How can a small protein grip a surface that mixes exposed strand edges, greasy patches and charged side chains? Strand edges need backbone hydrogen bonds, nonpolar patches need a close fit, and a charge that loses its water needs a partner. This site belongs to an isochorismatase family protein from Stackebrandtia albiflava.

Target sequence: MPDPPWRPGRGCSPRPARRVRRSSTSSTTAARDPRTTSAPRSAASTPRWRPVDGEPVIVKRFPDAFHLTALRQTLEDLGAGPDLVLAGFMTHMCVAATAQGGFEAGFRPTVVAEATATRSLPVPGGGVVSAEALQAASLAMIGYLFGTVVDTVDRLTP

Starting binder, 63 residues: MNEALIAIRPEEFLEILRRIAPRLRDGEPLIVNIPRSSEDPEELRVEGPGVIYVIDEEDYFDQ

The two are predicted to dock like this:
Amino acid sequence: MPDPPWRPGRGCSPRPARRVRRSSTSSTTAARDPRTTSAPRSAASTPRWRPVDGEPVIVKRFPDAFHLTALRQTLEDLGAGPDLVLAGFMTHMCVAATAQGGFEAGFRPTVVAEATATRSLPVPGGGVVSAEALQAASLAMIGYLFGTVVDTVDRLTP
Amino acid sequence: MNEALIAIRPEEFLEILRRIAPRLRDGEPLIVNIPRSSEDPEELRVEGPGVIYVIDEEDYFDQ
Repeated sequence: MPDPPWRPGRGCSPRPARRVRRSSTSSTTAARDPRTTSAPRSAASTPRWRPVDGEPVIVKRFPDAFHLTALRQTLEDLGAGPDLVLAGFMTHMCVAATAQGGFEAGFRPTVVAEATATRSLPVPGGGVVSAEALQAASLAMIGYLFGTVVDTVDRLTP
Repeated sequence: MNEALIAIRPEEFLEILRRIAPRLRDGEPLIVNIPRSSEDPEELRVEGPGVIYVIDEEDYFDQ
């Protein structure tokens, strides 16, 4: 990968940044099976998004992964919970919202801080909350009630 | 520039996920929230039952 792949301004569907990424290959359907559309593997290091066979992929339209999705049903089908582990992007938006949604649905989320990232945000009046400050504040907010935050993978309980 | 972002390189993120997967307890799924703009889902693949990828429906919403 030539550059950091994440642009935190797109961690949820608040406003897409599709014009900076032409990688949108399929639309909104659950039929978006990467195996049927996968590029040839002979194109060495060609970046392609693809889940492993049998791994669920959930498509969401709101920051909270539980909201109006099959996530709750998928967890039930897997016999999962009440403990969940959360990773991904962005810490202040989709990760925080999903931690809250999981908490409200009766789960116990654990966020692995090293597996999350965020960005800076402007504030009214012209200032900026730095990415570092927003990361720390978001993790503190999550850990206050919605779940547990561990700094590194090593802190996950066996 | 780096002050505007806390970024994780894709190979680094995958390695973190690979370290998480074996520490998951029975019935403890890993939920990975991936932005729609990610072009490299193959680089984010982790083996293990109970890894769930959640992806924004950016294209459908903003037609």

All structures and binding effects here come from computation, not experiment. Each mutant is compared with the baseline, the best design so far. Residues are the binder's unless marked as the target's.

## Mutant 1: L17W/I55Q

Helix residue L17 grazes target A87, while I55, in the second strand, rests against target W49 and V57. What does L17W/I55Q do?

Result: The mutant ranks far lower. The binder shifts, and W17 reaches target G88, F89 and A115. Q55 keeps its backbone pairing but loses the nonpolar contacts. That loss may be costly, as may making room for tryptophan.

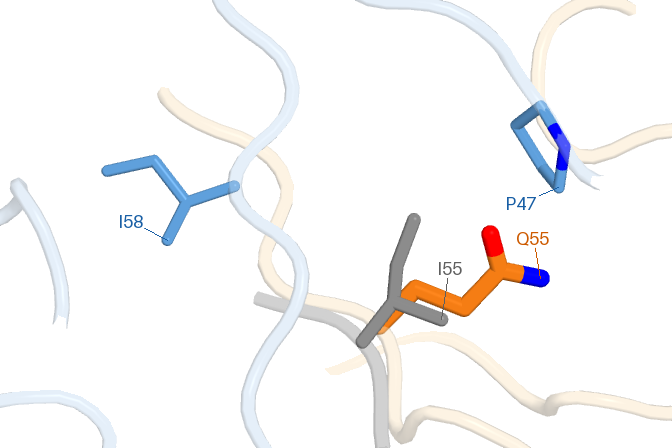
I55Q near target P47 and I58, with the old binder overlaid on the new pose; close-ups show the old side chain gray, the new one orange and target residues blue. Throughout, dashed lines are the polar contacts of just the one model drawn; a bond that most other predictions lack is treated as absent in the text.

## Mutant 2: G27L/E39N

In the loops, G27 makes a backbone hydrogen bond with target G81, and E39 has no lasting contact. How does G27L/E39N fare?

Result: It is a much poorer predicted binder. No reliable bound structure emerges, so contacts cannot explain why. Leucine may suit the loop's shape less well than flexible glycine.

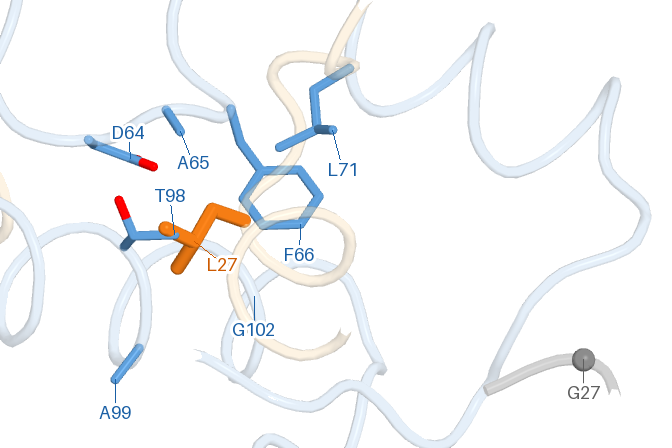
G27L overlaid on the baseline pose, with target residues including F66, L71 and T98.

## Mutant 3: L5I/I16A

Loop residue L5 lies against target R119, and helix residue I16 against target E114 and A115. What follows from L5I/I16A?

Result: Predicted binding is far weaker, and the binder cannot be placed with confidence. Isoleucine preserves leucine's size, whereas alanine removes most of a contacting side chain, making I16A the likelier cause.

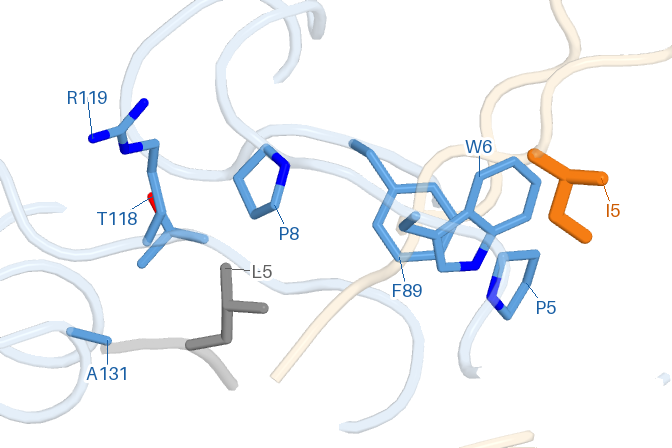
L5I overlaid on the baseline pose, with target residues including T118, R119 and A131.

## Mutant 4: I8M/P29S

Loop residue I8 touches target F89, A115 and A117. P29, in the first strand, touches target L75, A80 and L84 and pairs with target V85. Where does I8M/P29S rank?

Result: It ranks higher and becomes the baseline. In a shifted pose, M8 retains only target F89, while S29 gives up proline's packing and adds a backbone hydrogen bond with target D83. Unlike proline, serine has a backbone NH to donate, so longer strand pairing may explain the gain, though M8 could contribute.

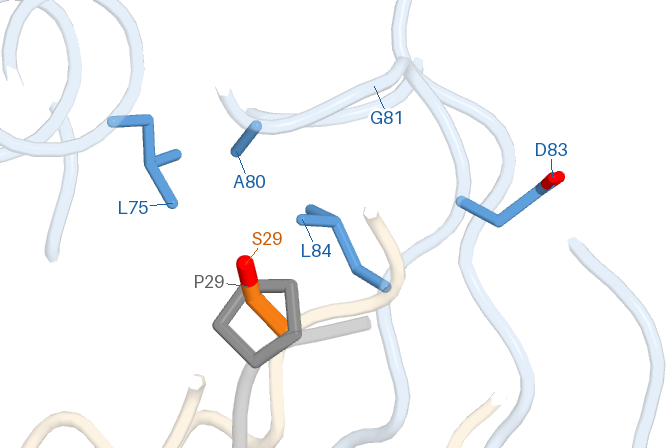
P29S beside target L75, A80, D83 and L84.

## Mutant 5: I20K/Y60H

Helix residue I20 sits against target V112, V153 and L156, and loop residue Y60 against target R61. What happens with I20K/Y60H?

Result: This mutant is predicted to bind much more weakly. The binder moves, K20 keeps only target V153, and H60 has no persistent contact. A charge on so greasy a patch is probably the larger penalty.

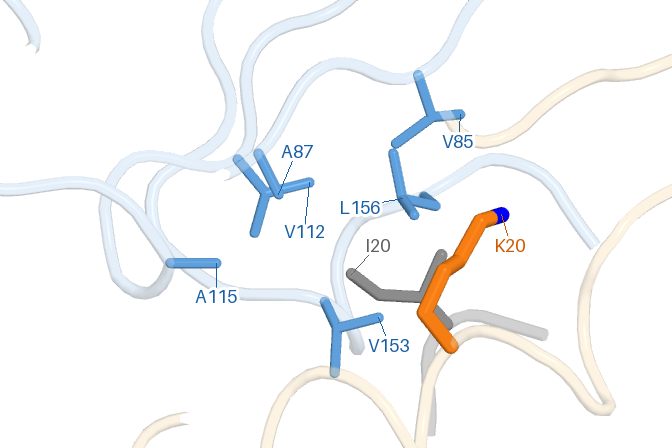
I20K among target V85, V112, V153 and L156.

## Mutant 6: G27T/R36E

G27 bonds with the backbone of target G81, and loop residue R36 with that of target A44. What about G27T/R36E?

Result: The ranking is essentially unchanged, and the baseline stays. Despite a shift in pose, T27 keeps the same bond, so glycine is not indispensable. The backbone of E36 bonds to target R48, an interaction that needs no particular charge.

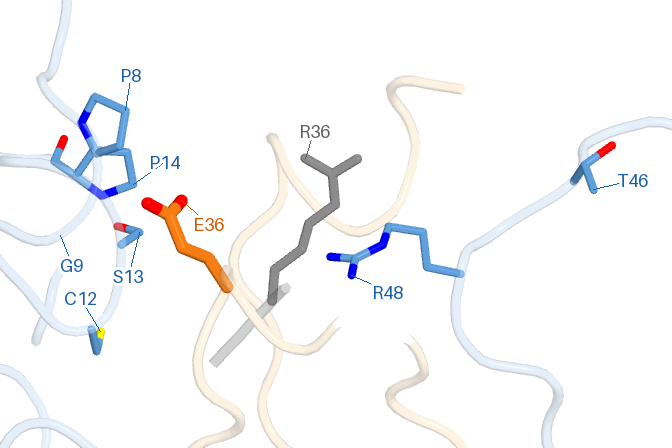
R36E near target S13, T46 and R48.

## Mutant 7: L5I/S29F

L5 touches target R119, while S29 pairs with target D83 and V85. How does L5I/S29F compare?

Result: Predicted binding is about the same, so neither mutation is kept. I5 contacts target P8 instead. F29 loses the bond to target D83 but covers target L75, L78 and A80, possibly an even trade. Tolerance of L5I here adds to the suspicion on I16A in mutant 3.

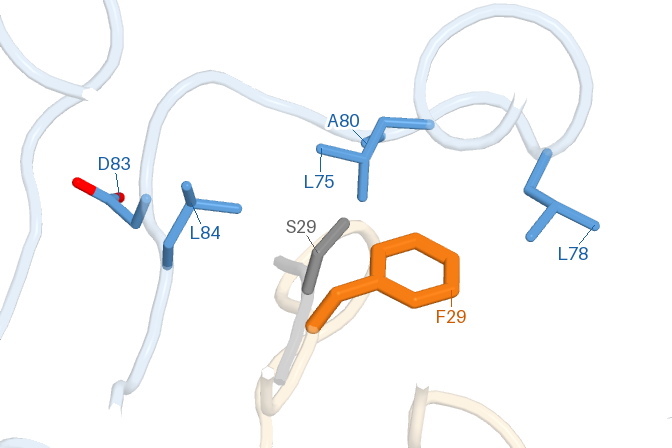
S29F beside target L75, L78, A80 and D83.

## Mutant 8: E39Q/Y60F

E39 only brushes target R48, and Y60 leans on target R61. What comes of E39Q/Y60F?

Result: The mutant ranks level with the baseline, which remains. The backbone of Q39 bonds to target R48, and F60 moves to target P14. Neither the glutamate's charge nor the tyrosine's hydroxyl appears essential.

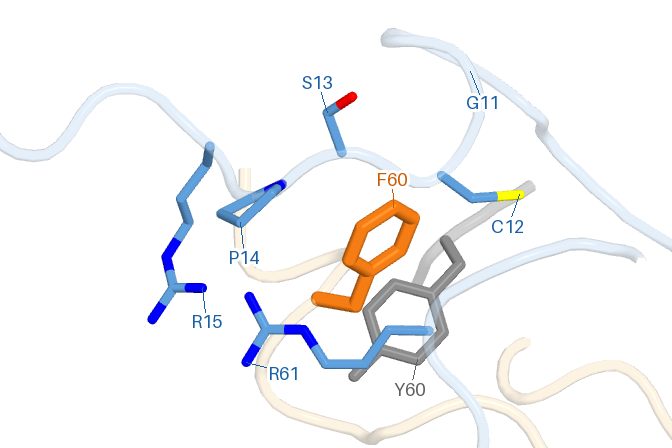
Y60F near target P14 and R61, with the old binder overlaid on the new pose.

## Mutant 9: I52H/Y60W

In the second strand, I52 touches target P56, L71, L75 and L78, while Y60 meets target R61. Does I52H/Y60W change the ranking?

Result: Not appreciably, and the baseline stands. With the binder repositioned, H52 retains only target L75, while W60 spreads across target R61, F62 and P63. A loss and a gain may cancel, or both may matter little.

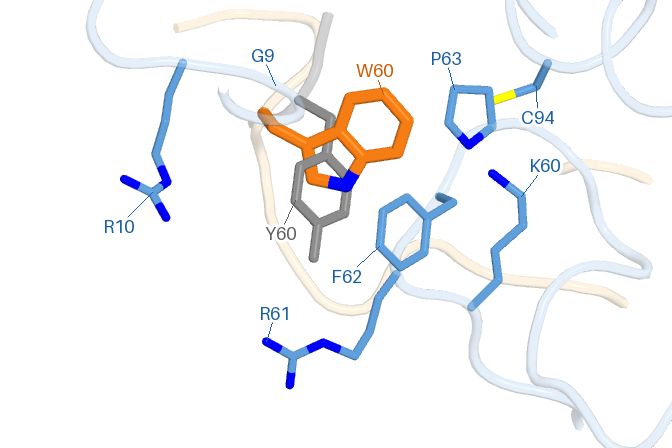
Y60W beside target R61, F62 and P63.

## Mutant 10: R23H/I31Y

Helix residue R23 touches target V153. I31, in the first strand, pairs with target V85 and A87 and contacts target L86. What is the effect of R23H/I31Y?

Result: The ranking falls sharply. H23 adds target L156, and Y31 keeps the pairing while reaching target A65 and T98. The pose changes, perhaps to accommodate the ring, but the added contacts do not explain the drop.

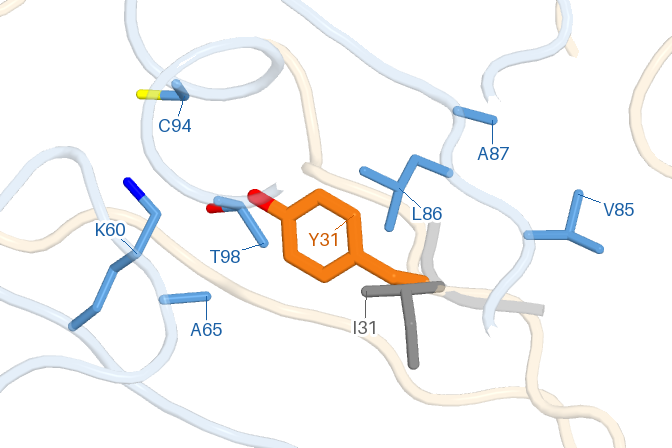
I31Y among target A65, L86 and T98.

## Mutant 11: I31F/D56E

I31 again starts against target L86, and D56, in the second strand, forms a salt bridge with target K60. How does I31F/D56E perform?

Result: It is a poorer predicted binder. F31 reaches a broad patch including target F66, L71 and L75, but the binder shifts, N33 loses its backbone pairing with target F89, and E56 loses the salt bridge. Together with mutant 10, this suggests that a ring at 31 disturbs the fit, although neither mutant tests it alone.

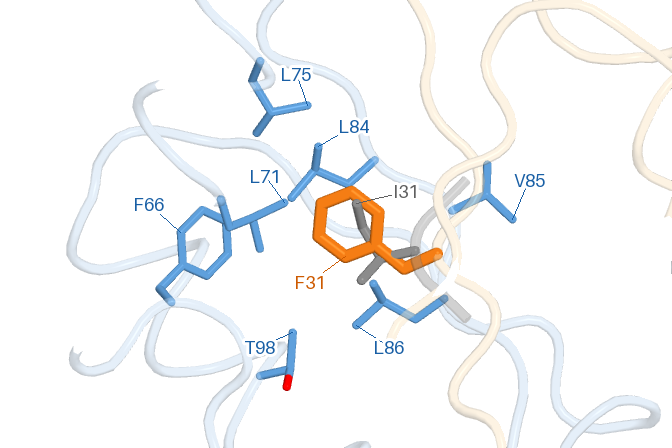
I31F among target F66, L71, L75 and L86.

## Mutant 12: N33E/Y60W

N33, in the first strand, pairs with target A87 and F89 and touches target C94. Y60 lies on target R61. What does N33E/Y60W bring?

Result: The mutant is predicted to bind more tightly and becomes the baseline. E33 preserves the pairing and adds a salt bridge to target K60 and a hydrogen bond to target T98, while W60 still contacts target R61. A carboxylate with both partners is the likelier source of the gain, though tryptophan may help.

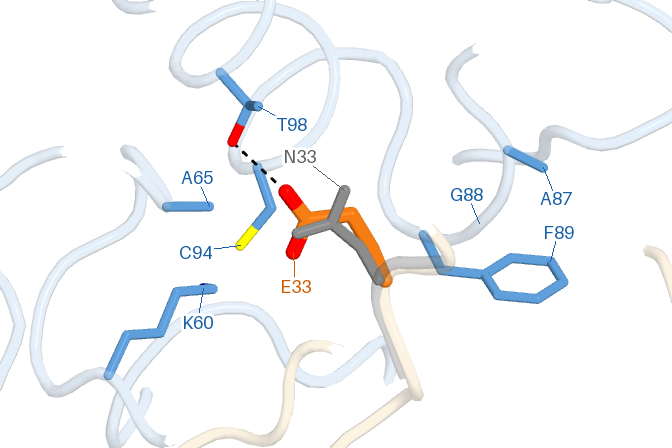
N33E with target K60, C94 and T98.

## Mutant 13: L5E/S37D

L5 now only skims target T118, R119 and A131, and loop residue S37 has no regular partner. What do the acids in L5E/S37D do?

Result: The ranking holds steady, leaving the baseline in place. E5 forms a salt bridge with target R119 and D37 meets target S13 and R15, but D56 loses its bridge to target K60. The changes may offset each other, and exposed charge pairs often add little in water.

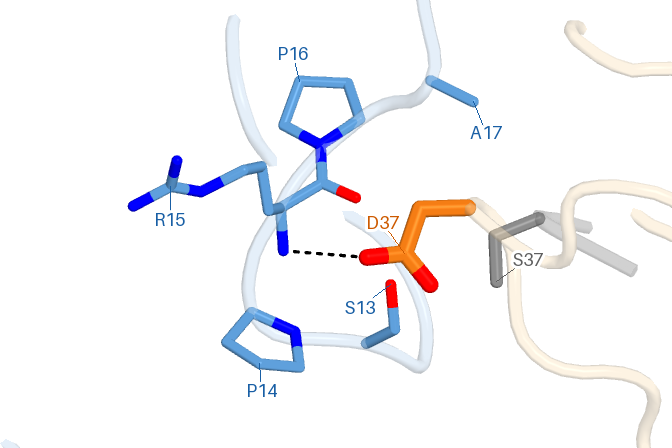
S37D near target S13, P14 and R15.

## Mutant 14: A7G/I16L

Loop residue A7 makes no consistent contact, while I16 touches target E114 and A115. How about A7G/I16L?

Result: It is a comparable predicted binder and is not carried forward. G7 remains unengaged, and L16 keeps isoleucine's partners. Set beside mutant 3, this suggests that nonpolar bulk at 16 matters more than branching.

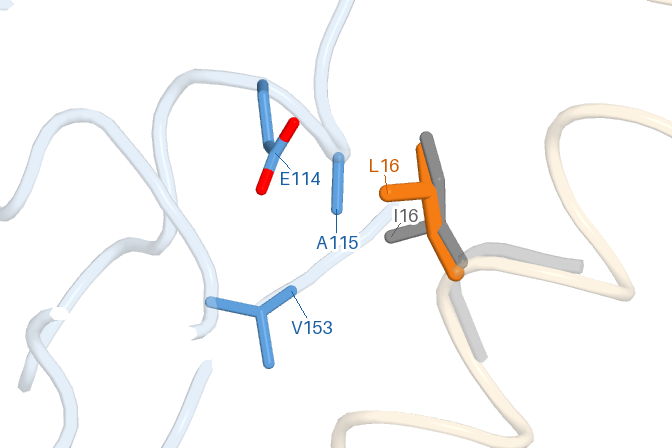
I16L beside target E114, A115 and V153.

## Mutant 15: L24R/E33R

Loop residue L24 rests on target V85, and E33 engages target K60 and T98. Where does L24R/E33R land?

Result: It ranks far below the baseline. R24 still touches target V85, now bringing a charge to a nonpolar neighbor. R33 keeps the backbone pairing but loses the bond to target T98 and puts a positive charge beside target K60. Replacing attraction with repulsion probably accounts for much of the fall.

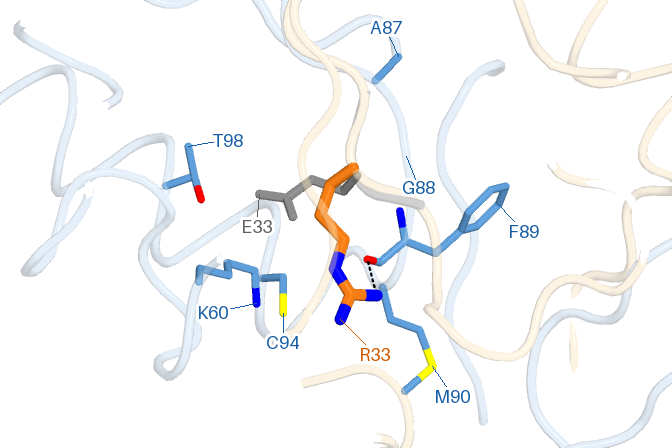
E33R with target K60, C94 and T98.

## Mutant 16: I6A/L17F

Loop residue I6 lightly touches target T118 and R119, as L17 does target A87. What is the outcome of I6A/L17F?

Result: Predicted binding is weaker. A6 has no stable contact, and F17 settles against target A87, F89 and A115. The binder shifts, M8 loses target F89, and F13 loses target A87 and G88. The new ring may displace its neighbors, a crowding that could also apply to W17.

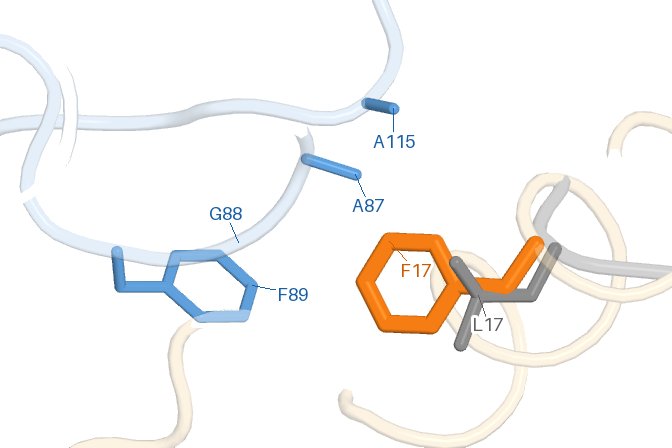
L17F against target A87, G88, F89 and A115.

## Mutant 17: L30I/I55Y

L30, in the first strand, touches target V85, and I55 lies against target W49 and V57. What does L30I/I55Y yield?

Result: This is a far poorer predicted binder. I30 keeps its contact. Y55 retains the backbone pairing and hydrogen-bonds to target R48, but leaves target W49 and V57. Q55 lost the same contacts, so this packing is probably important.

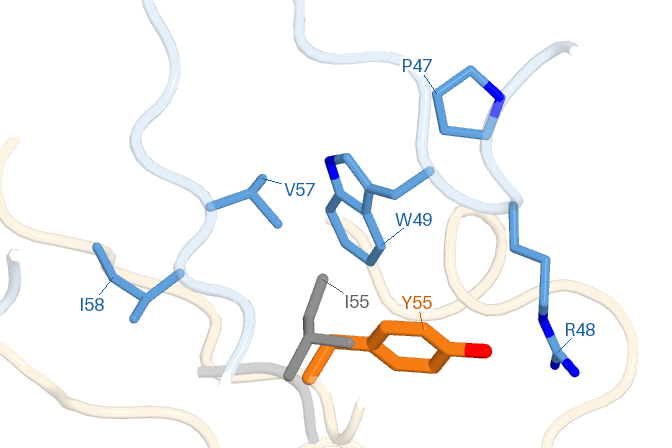
I55Y near target R48, W49 and V57.

## What the target wants

The best design is mutant 12, which carries I8M/P29S/N33E/Y60W and ranks far higher than the start, with a confidently modelled interface.

Its sequence: MNEALIAMRPEEFLEILRRIAPRLRDGESLIVEIPRSSEDPEELRVEGPGVIYVIDEEDWFDQ

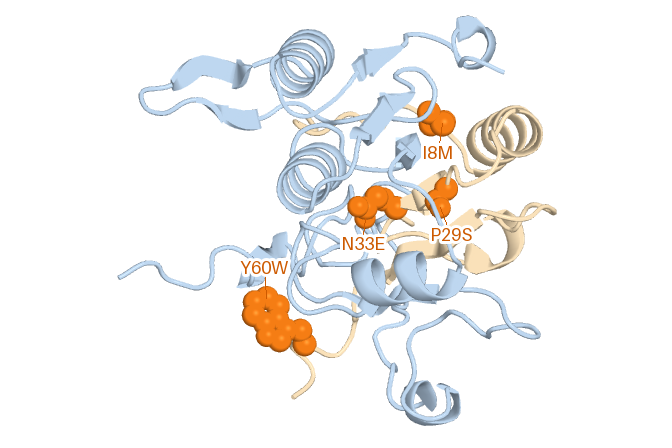
The final complex, with the target pale blue, the binder pale orange and side chains that differ from the start as orange spheres.

The predictions favor a binder that pairs with both target strand edges: positions 29, 31 and 33 along target D83 to F89, and positions 53, 55 and 57 along target P56 to K60. Serine serves well at 29, and glutamate at 33 complements target K60 and T98.

They also favor well-fitted nonpolar side chains: isoleucine at 31 and 55, isoleucine or leucine at 16, and isoleucine at 20 against target V112, V153 and L156. F13 covers target A87 to F89, while R19 and R25 form salt bridges with target E114 and D83. Positions 5 and 7 appear forgiving, and 60 accepts phenylalanine, tyrosine or tryptophan.

Since the mutations come in pairs, individual blame remains an inference. Still, the predictions argue against positive charge at 20 or 33, alanine at 16, rings at 17 or 31, and glutamine or tyrosine at 55. Extra contacts seem to help only when the existing fit can accommodate them.